# Editing a minibinder against a zinc ribbon protein

The target, a zinc ribbon domain-containing protein from Pseudomonadota: MRDNTKRAKVLYLLKGVVFGNDGRALSPWHTTKKNGRRYRYYVPQRDAKEHAGASGLPRLPAAELESAVLDQLRALLRAPNLLGDMLPQAIKLDPTLDEAKITVAMTRLDAIWDQLFPAEQTRIVKLLVEKVIVSPNDLEVRLRANGIERLVLELRPEPVEQVEEAMA

The starting 83-residue minibinder: MSELEKILEELKNAKSEEELLEIADKHLDELFKNAKGEIVGISIRIKFDKKTGSYYGFAMIEYENMSVIVPRMNFLKSKKLSR

The two are predicted to dock like this:
């Protein structure tokens, strides 16, 4: 019985990076309604620790917050001029990179996002996003200083050093 | 005043976010042309517009010498061709 549910994790793409503008964290929370549906949220930790309403923020529907953040990240990754500015910096970190292949890989990542395993989606989000700061009427997504450069390194076509390692 | 200085002054004096984004969009190529050095910061703002019931967003890209606002990721086609 326990092994049958081992793979069915509740995924929270922004776990650990969502904060209110007071600097306090929001944490994953879910509930299951009578119809069997699971509704996922990011909830202010302050409200649970102090009293309801302490943060001034509602519980945030996770799907809506995650979609809003992802839509803007994916739009940013499609901005050719930004990719052009970041690729020379990535090549400085690893001169063996093929600029054309990395550009193609970055463009294709957006196209195949929905086919990625949840662990890979989470890995990419955590690589790019430093924090998400939530206010009543807006949110700010701060990216890690060299997150795009590191994403380019992760997507290089020959990270198959593991293949060489497996054959050794 | 240089063309860049005039644009930056317009941005500084914008009276609303809508006006700010319009100025940034109008002059986006010129602003990126003058952005130099490494990128030192990137942030994305996502806001709820109660009038339309939808979200909208823009990015701010901080270079060593200046910041560039990218409204709704309209793209930067002219810089795509630089070597």
């Amino acid at each position: 019985m326990r092994d049958n549910t081992k793979r069915a994790k509740v995924l929270y793409l922004l776990k650990g990076v969502v904060f209110g503008n007071d600097g306090r964290a929001l944490s994953p929370w879910h509930t299951t309604k009578k119809n069997g549906r699971r509704y996922r949220y990011y909830v202010p930790q302050r409200d649970a620790k102090e009293h309801a309403g302490a943060s001034g923020l509602p519980r945030l529907p996770a799907a809506e917050l995650e979609s809003a953040v992802l839509d803007q990240l994916r739009a940013l990754l499609r901005a050719p001029n930004l990719l052009g500015d970041m690729l020379p910096q990535a090549i400085k970190l690893d001169p063996t990179l093929d600029e054309a292949k990395i550009t193609v890989a970055m463009t294709r990542l957006d196209a195949i996002w929905d086919q990625l395993f949840p662990a890979e989606q989470t890995r990419i989000v955590k690589l790019l996003v430093e924090k998400v700061i939530v206010s009543p009427n807006d949110l700010e997504v701060r990216l890690r200083a060299n997150g795009i450069e590191r994403l380019v390194l992760e997507l290089r076509p020959e990270p198959v050093e593991q293949v060489e390692e497996a054959m050794a | 005043m240089s063309e860049l200085e005039k644009i930056l002054e317009e941005l500084k004096n914008a009276k609303s976010e809508e006006e700010l984004l319009e100025i940034a969009d109008k002059h986006l190529d010129e602003l990126f042309k003058n952005a130099k050095g490494e990128i030192v910061g990137i942030s994305i703002r996502i806001k709820f517009d109660k009038k339309t019931g939808s979200y909208y967003g823009f990015a701010m890209i901080e270079y060593e010498n200046m910041s560039v606002i990218v409204p709704r990721m309209n793209f930067l086609k002219s810089k795509k061709l630089s070597r």

The site combines an exposed strand edge with a helical surface. The binder's first strand pairs with the target through backbone hydrogen bonds to target N137, L139, V141 and L143, while its isoleucines reach helical target residues including A68, Q72, L76 and L82.

Every structure and outcome here is predicted by modeling, not measured. Each variant edits the incumbent, the best binder so far, and is compared with it. Residues belong to the binder unless marked as the target's.

## 1. What do I46K, A59G and L76F do?

I46 nestles among target A68, V69, Q72 and L139. A59 grazes target L76, while the binder's own L76 has no steady partner.

Prediction: The variant binds far worse. No reliable pose emerges, so new contacts are unknown, but burying lysine's charge in a largely nonpolar pocket is a plausible cause.

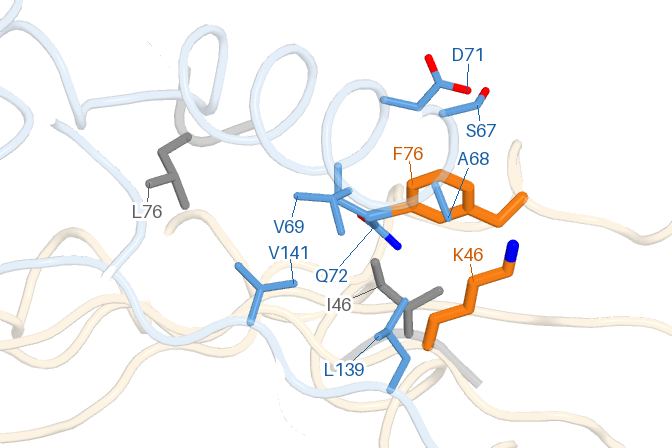
I46K and L76F near target A68, Q72 and L139, with old side chains gray, new ones orange and target residues blue. Each close-up shows one of several predicted models, with close polar atoms joined by dashes; some don't hold up in repeat predictions, and the text doesn't count them.

## 2. How do S43L, I46V and L76M fare?

On the first strand, S43 lies against target R142 and I46 fills its pocket. Loop residue L76 makes no lasting contact.

Prediction: The effect on binding is negative. The pose shifts, and L43 adds contact with target E140. V46 keeps its backbone bond but stops packing against target A68, V69 and L139, suggesting that valine is too short.

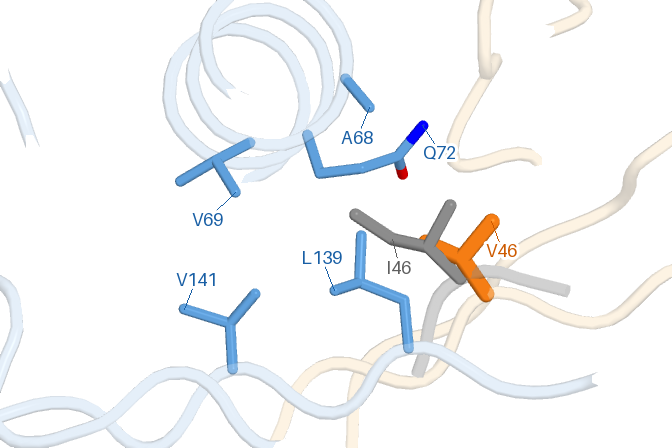
I46V beside target A68, V69, Q72 and L139.

## 3. What about R45H, K77Y and K79E?

R45 rests on target E140 across the strand pair. Neither loop lysine consistently meets the target.

Prediction: Binding is about the same, and the incumbent stays. H45 still meets target E140 and both loop positions remain free, which probably explains the tie.

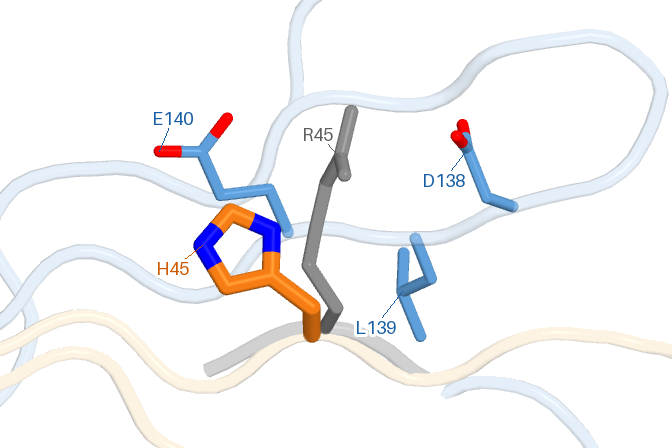
R45H beside target D138, L139 and E140.

## 4. What follows from I39S, L76F and K79S?

All three sit in loops, and only I39 has a steady partner, target M86.

Prediction: This variant binds much worse. S39 lets go of target M86, and F48 loses its backbone bond to target N137. F76 reaches target D71 and Q72, and S79 brushes target E64, apparently too little to offset the lost nonpolar contact.

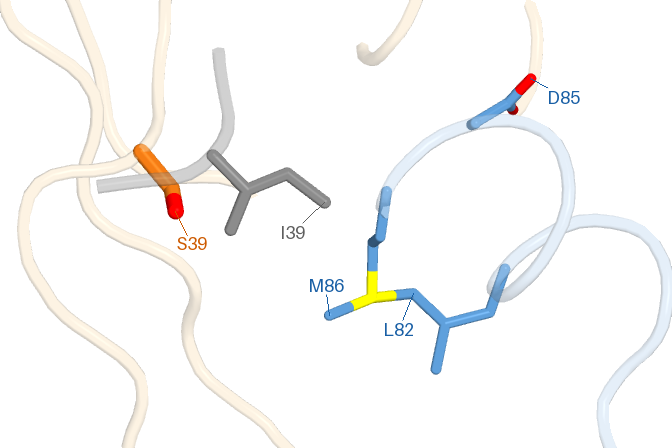
I39S near target L82, D85 and M86.

## 5. Do E38K and F48K change anything?

Loop residue E38 leans on target Q89, and F48 bonds to target N137 through the strand backbone.

Prediction: The effect is roughly neutral, so neither edit is kept. K38 still meets target Q89, while K48 has no steady contact. The bond at this end of the strand seems dispensable here.

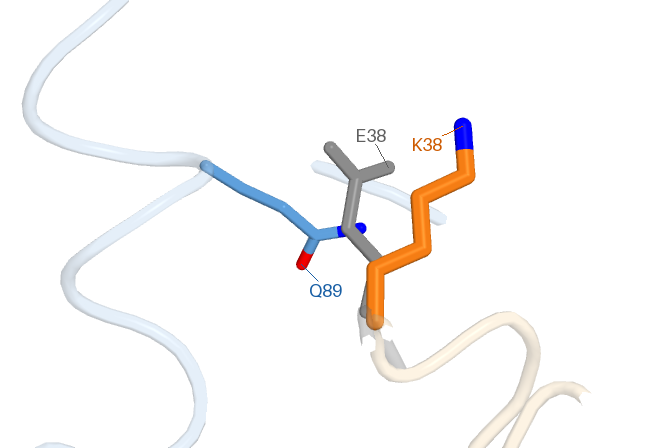
E38K beside target Q89.

## 6. What happens with I42L, S43P and I44L?

I42 contacts target L82 and L143, S43 meets target R142, and I44 sits against target Q72, L73 and L76. Both isoleucines also make strand-pairing hydrogen bonds.

Prediction: The effect is strongly negative, and the model finds no dependable pose. Proline lacks an amide hydrogen and may distort the strand, though the reshaped neighbors could also contribute.

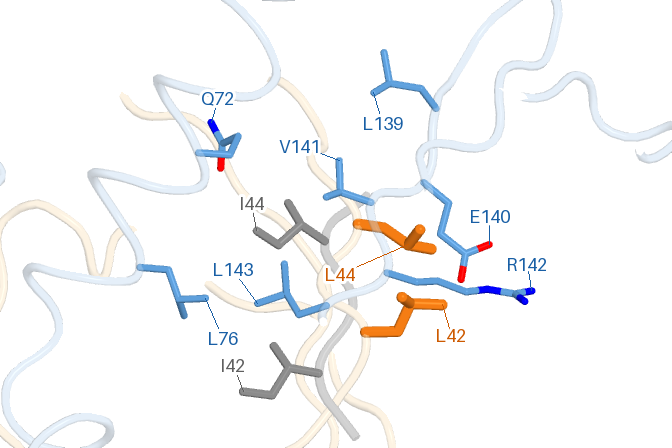
I42L and I44L, laid onto the incumbent's pose, near target Q72, L76, V141 and L143.

## 7. Where do F48K, M73L and S82L lead?

F48 makes its backbone bond to target N137. In the closing loop, M73 touches target A75 and L76, while S82 has no regular partner.

Prediction: The variant binds better and becomes the incumbent. L73 adds target Q72 to its contacts, and the N74 backbone gains a hydrogen bond to that glutamine. K48 only skims target N137 and L82 stays free, so the gain may arise around position 73, although no edit is isolated.

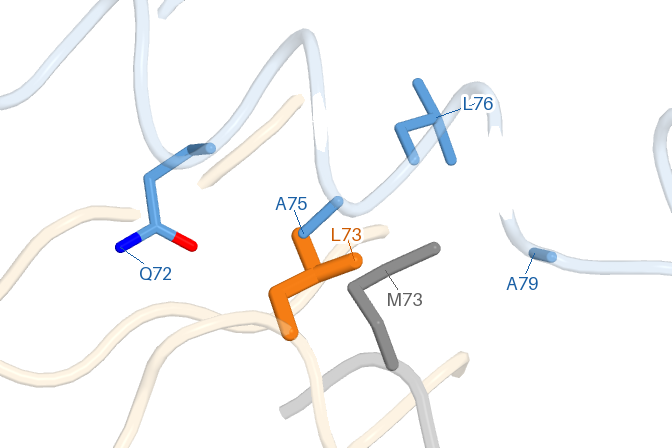
M73L among target Q72, A75, L76 and A79.

## 8. How do G57T and N74A compare?

G57, on the second strand, scarcely reaches target Q72, which the loop backbone at N74 already bonds to.

Prediction: The effect is positive, and both edits carry forward. T57 packs against and hydrogen-bonds to target Q72, plausibly filling space that glycine leaves empty, and A74 preserves the backbone bond. Elsewhere, K48 and K50 settle against target N137, and K77 forms a salt bridge with target D71.

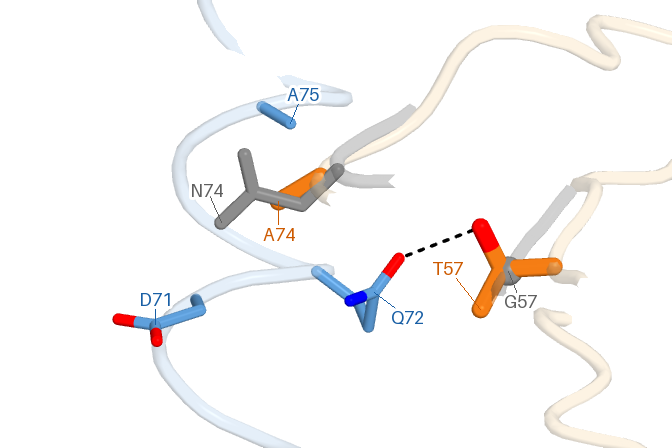
G57T and N74A near target D71, Q72 and A75.

## 9. What comes of F32L, L73P and A74I?

F32, on the second helix, touches target N81. L73 covers target Q72, A75 and L76, and A74 bonds to target Q72.

Prediction: Binding is far worse. L32 and P73 lose their contacts, I74 makes only glancing ones, and T57 loses its hydrogen bond. Proline may reshape the loop, but the loss at position 32 could matter too.

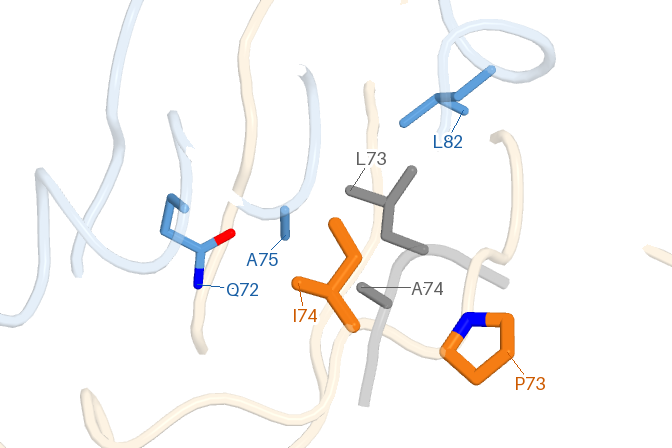
L73P and A74I near target Q72, A75 and L82, with the incumbent laid onto the variant's pose.

## 10. What is the effect of F32N and S43I?

F32 rests on target N81, while S43 now only brushes target E140, V141 and R142.

Prediction: The variant binds much worse. I43 packs against target E140 and R142, but N32 disengages, the pose shifts, and I44 and I46 lose some helical contacts. Both replacements of F32 lose target N81, hinting that the ring is useful, though bulk at position 43 may also displace the strand.

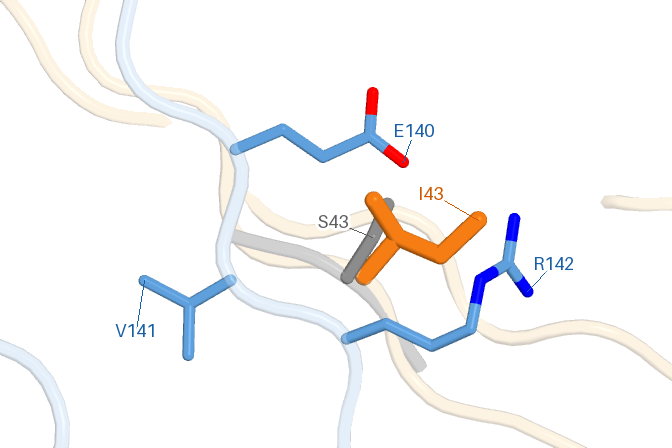
S43I beside target E140, V141 and R142.

## 11. How do E38L, R45K and K77E play out?

Each old residue now makes a salt bridge: E38 with target K92, R45 with target D138, and K77 with target D71.

Prediction: A large negative effect follows. All three bridges vanish and the pose moves. L38 meets target P88 and Q89, K45 retains target E140, and E77 lies against target R78 and A79. Lost charge pairing may contribute, although variant 3 tolerates edits at 45 and 77 before their bridges appear.

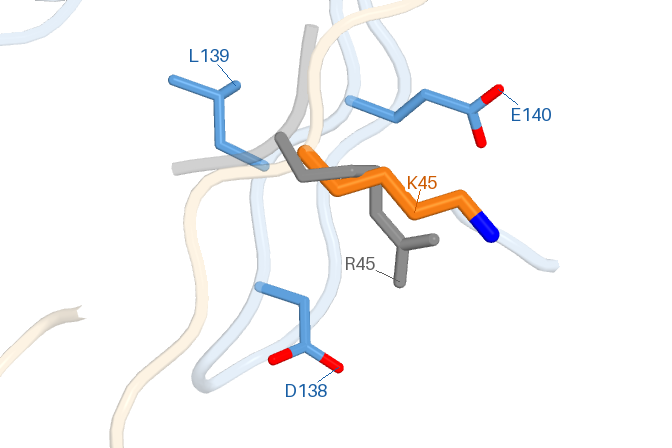
R45K beside target D138, L139 and E140.

## 12. What do V70I, F75P and L76V bring?

V70, on the third strand, has no steady contact. In the loop, F75 grazes target Q72 and L76 rests on target A68.

Prediction: This variant binds better and takes over as incumbent. I70 lightly touches target L76 and A79, while P75 and V76 skim target Q72. These faint contacts do not explain the gain; proline might help by stiffening the loop.

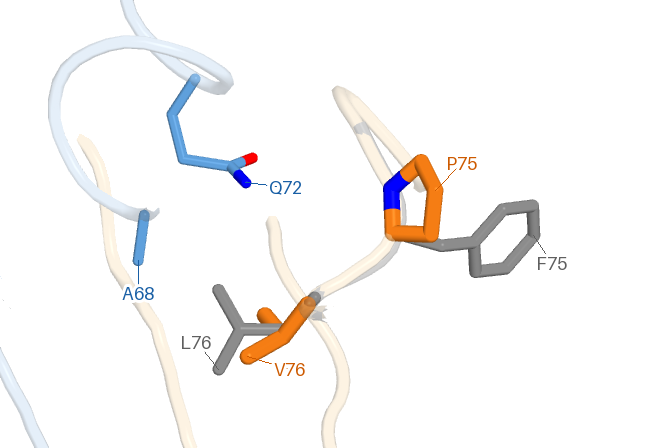
F75P and L76V near target A68 and Q72.

## 13. What about E38D, T57D and Y63E?

E38 meets target Q89 and pairs with target K92. On the second strand, T57 hydrogen-bonds to target Q72, and Y63 to target D85.

Prediction: The effect is sharply negative. The shorter D38 hardly reaches its partners, and D57 keeps its packing without the hydrogen bond. E63 puts a negative charge beside target D85, where repulsion is likely.

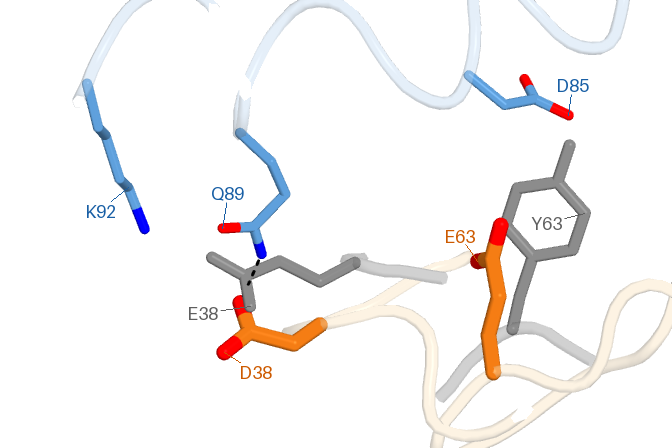
E38D and Y63E near target D85, Q89 and K92.

## 14. How do E38K, I39L and K47P fare?

E38 bridges to target K92, I39 now only grazes the area around target M86, and K47 lies against target D138.

Prediction: The variant binds worse. L39 gains packing against target M86, but K38 loses contact and P47 scarcely reaches the target strand. Proline may disturb the pairing. E38K also now removes a salt bridge, which it does not in variant 5.

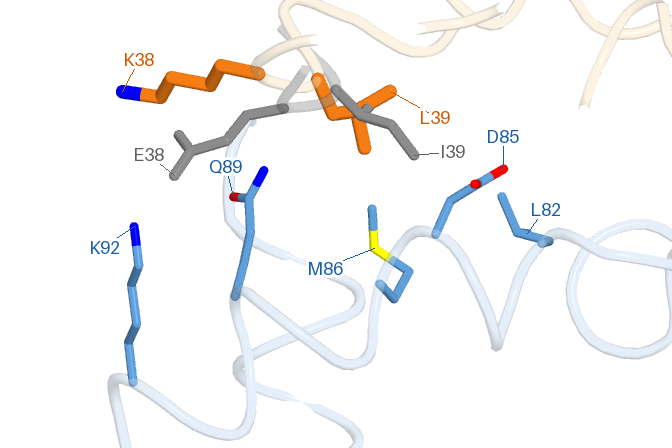
E38K and I39L near target M86, Q89 and K92.

## 15. What happens with K48Y, T57I and L82F?

K48 contacts target N137, and T57 hydrogen-bonds to target Q72. In the tail, L82 now lies across target N137, D138 and L139.

Prediction: Binding is essentially unchanged, and the incumbent stays. Y48 keeps the same contacts, and F82 adds target P136. I57 packs against target Q72 without a hydrogen bond, so either packing suffices there or other gains compensate.

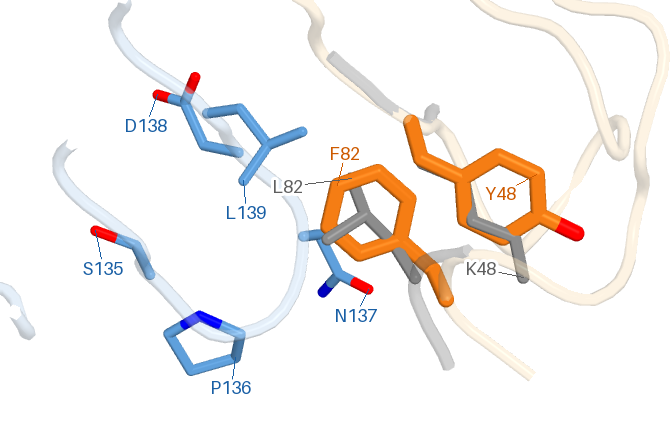
K48Y and L82F beside target P136, N137, D138 and L139.

## The final design

Variant 12 is the overall best and is predicted to bind far better than the start. It carries F48K, G57T, V70I, M73L, N74A, F75P, L76V and S82L.

Its sequence: MSELEKILEELKNAKSEEELLEIADKHLDELFKNAKGEIVGISIRIKKDKKTGSYYTFAMIEYENMSVIIPRLAPVKSKKLLR

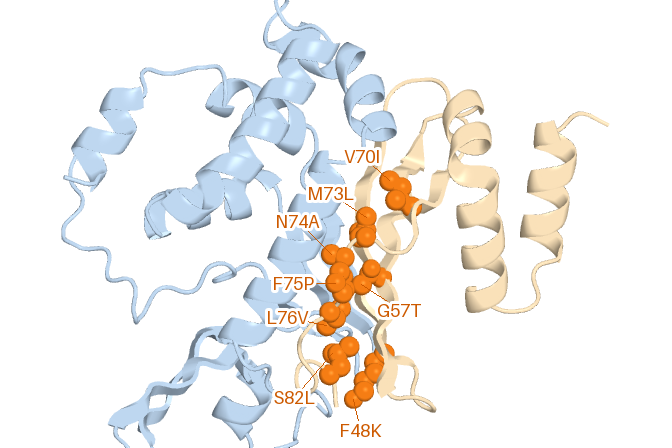
The final complex, with the target pale blue, the binder pale orange and side chains that differ from the start as orange spheres.

## What this target wants

The predictions favor an intact strand paired with target N137 through L143, with isoleucines at 42, 44 and 46 supplying nonpolar packing. Around target Q72, they favor threonine or isoleucine at 57, leucine at 73 and a backbone hydrogen bond from 74.

At the rim, the preferred design sets F32 against target N81 and Y63 against target D85. E38 and R45 pair with the opposite charges of target K92 and D138, while L81 and L82 cover target L139. Position 48 accepts varied side chains.

Because edits come in groups, individual effects remain inferences. Still, the predictions disfavor a charged or smaller residue at 46, bulk at 43, serine at 39, an acid facing target D85, and proline in the pairing strand or at 73, even though the best design carries one at 75.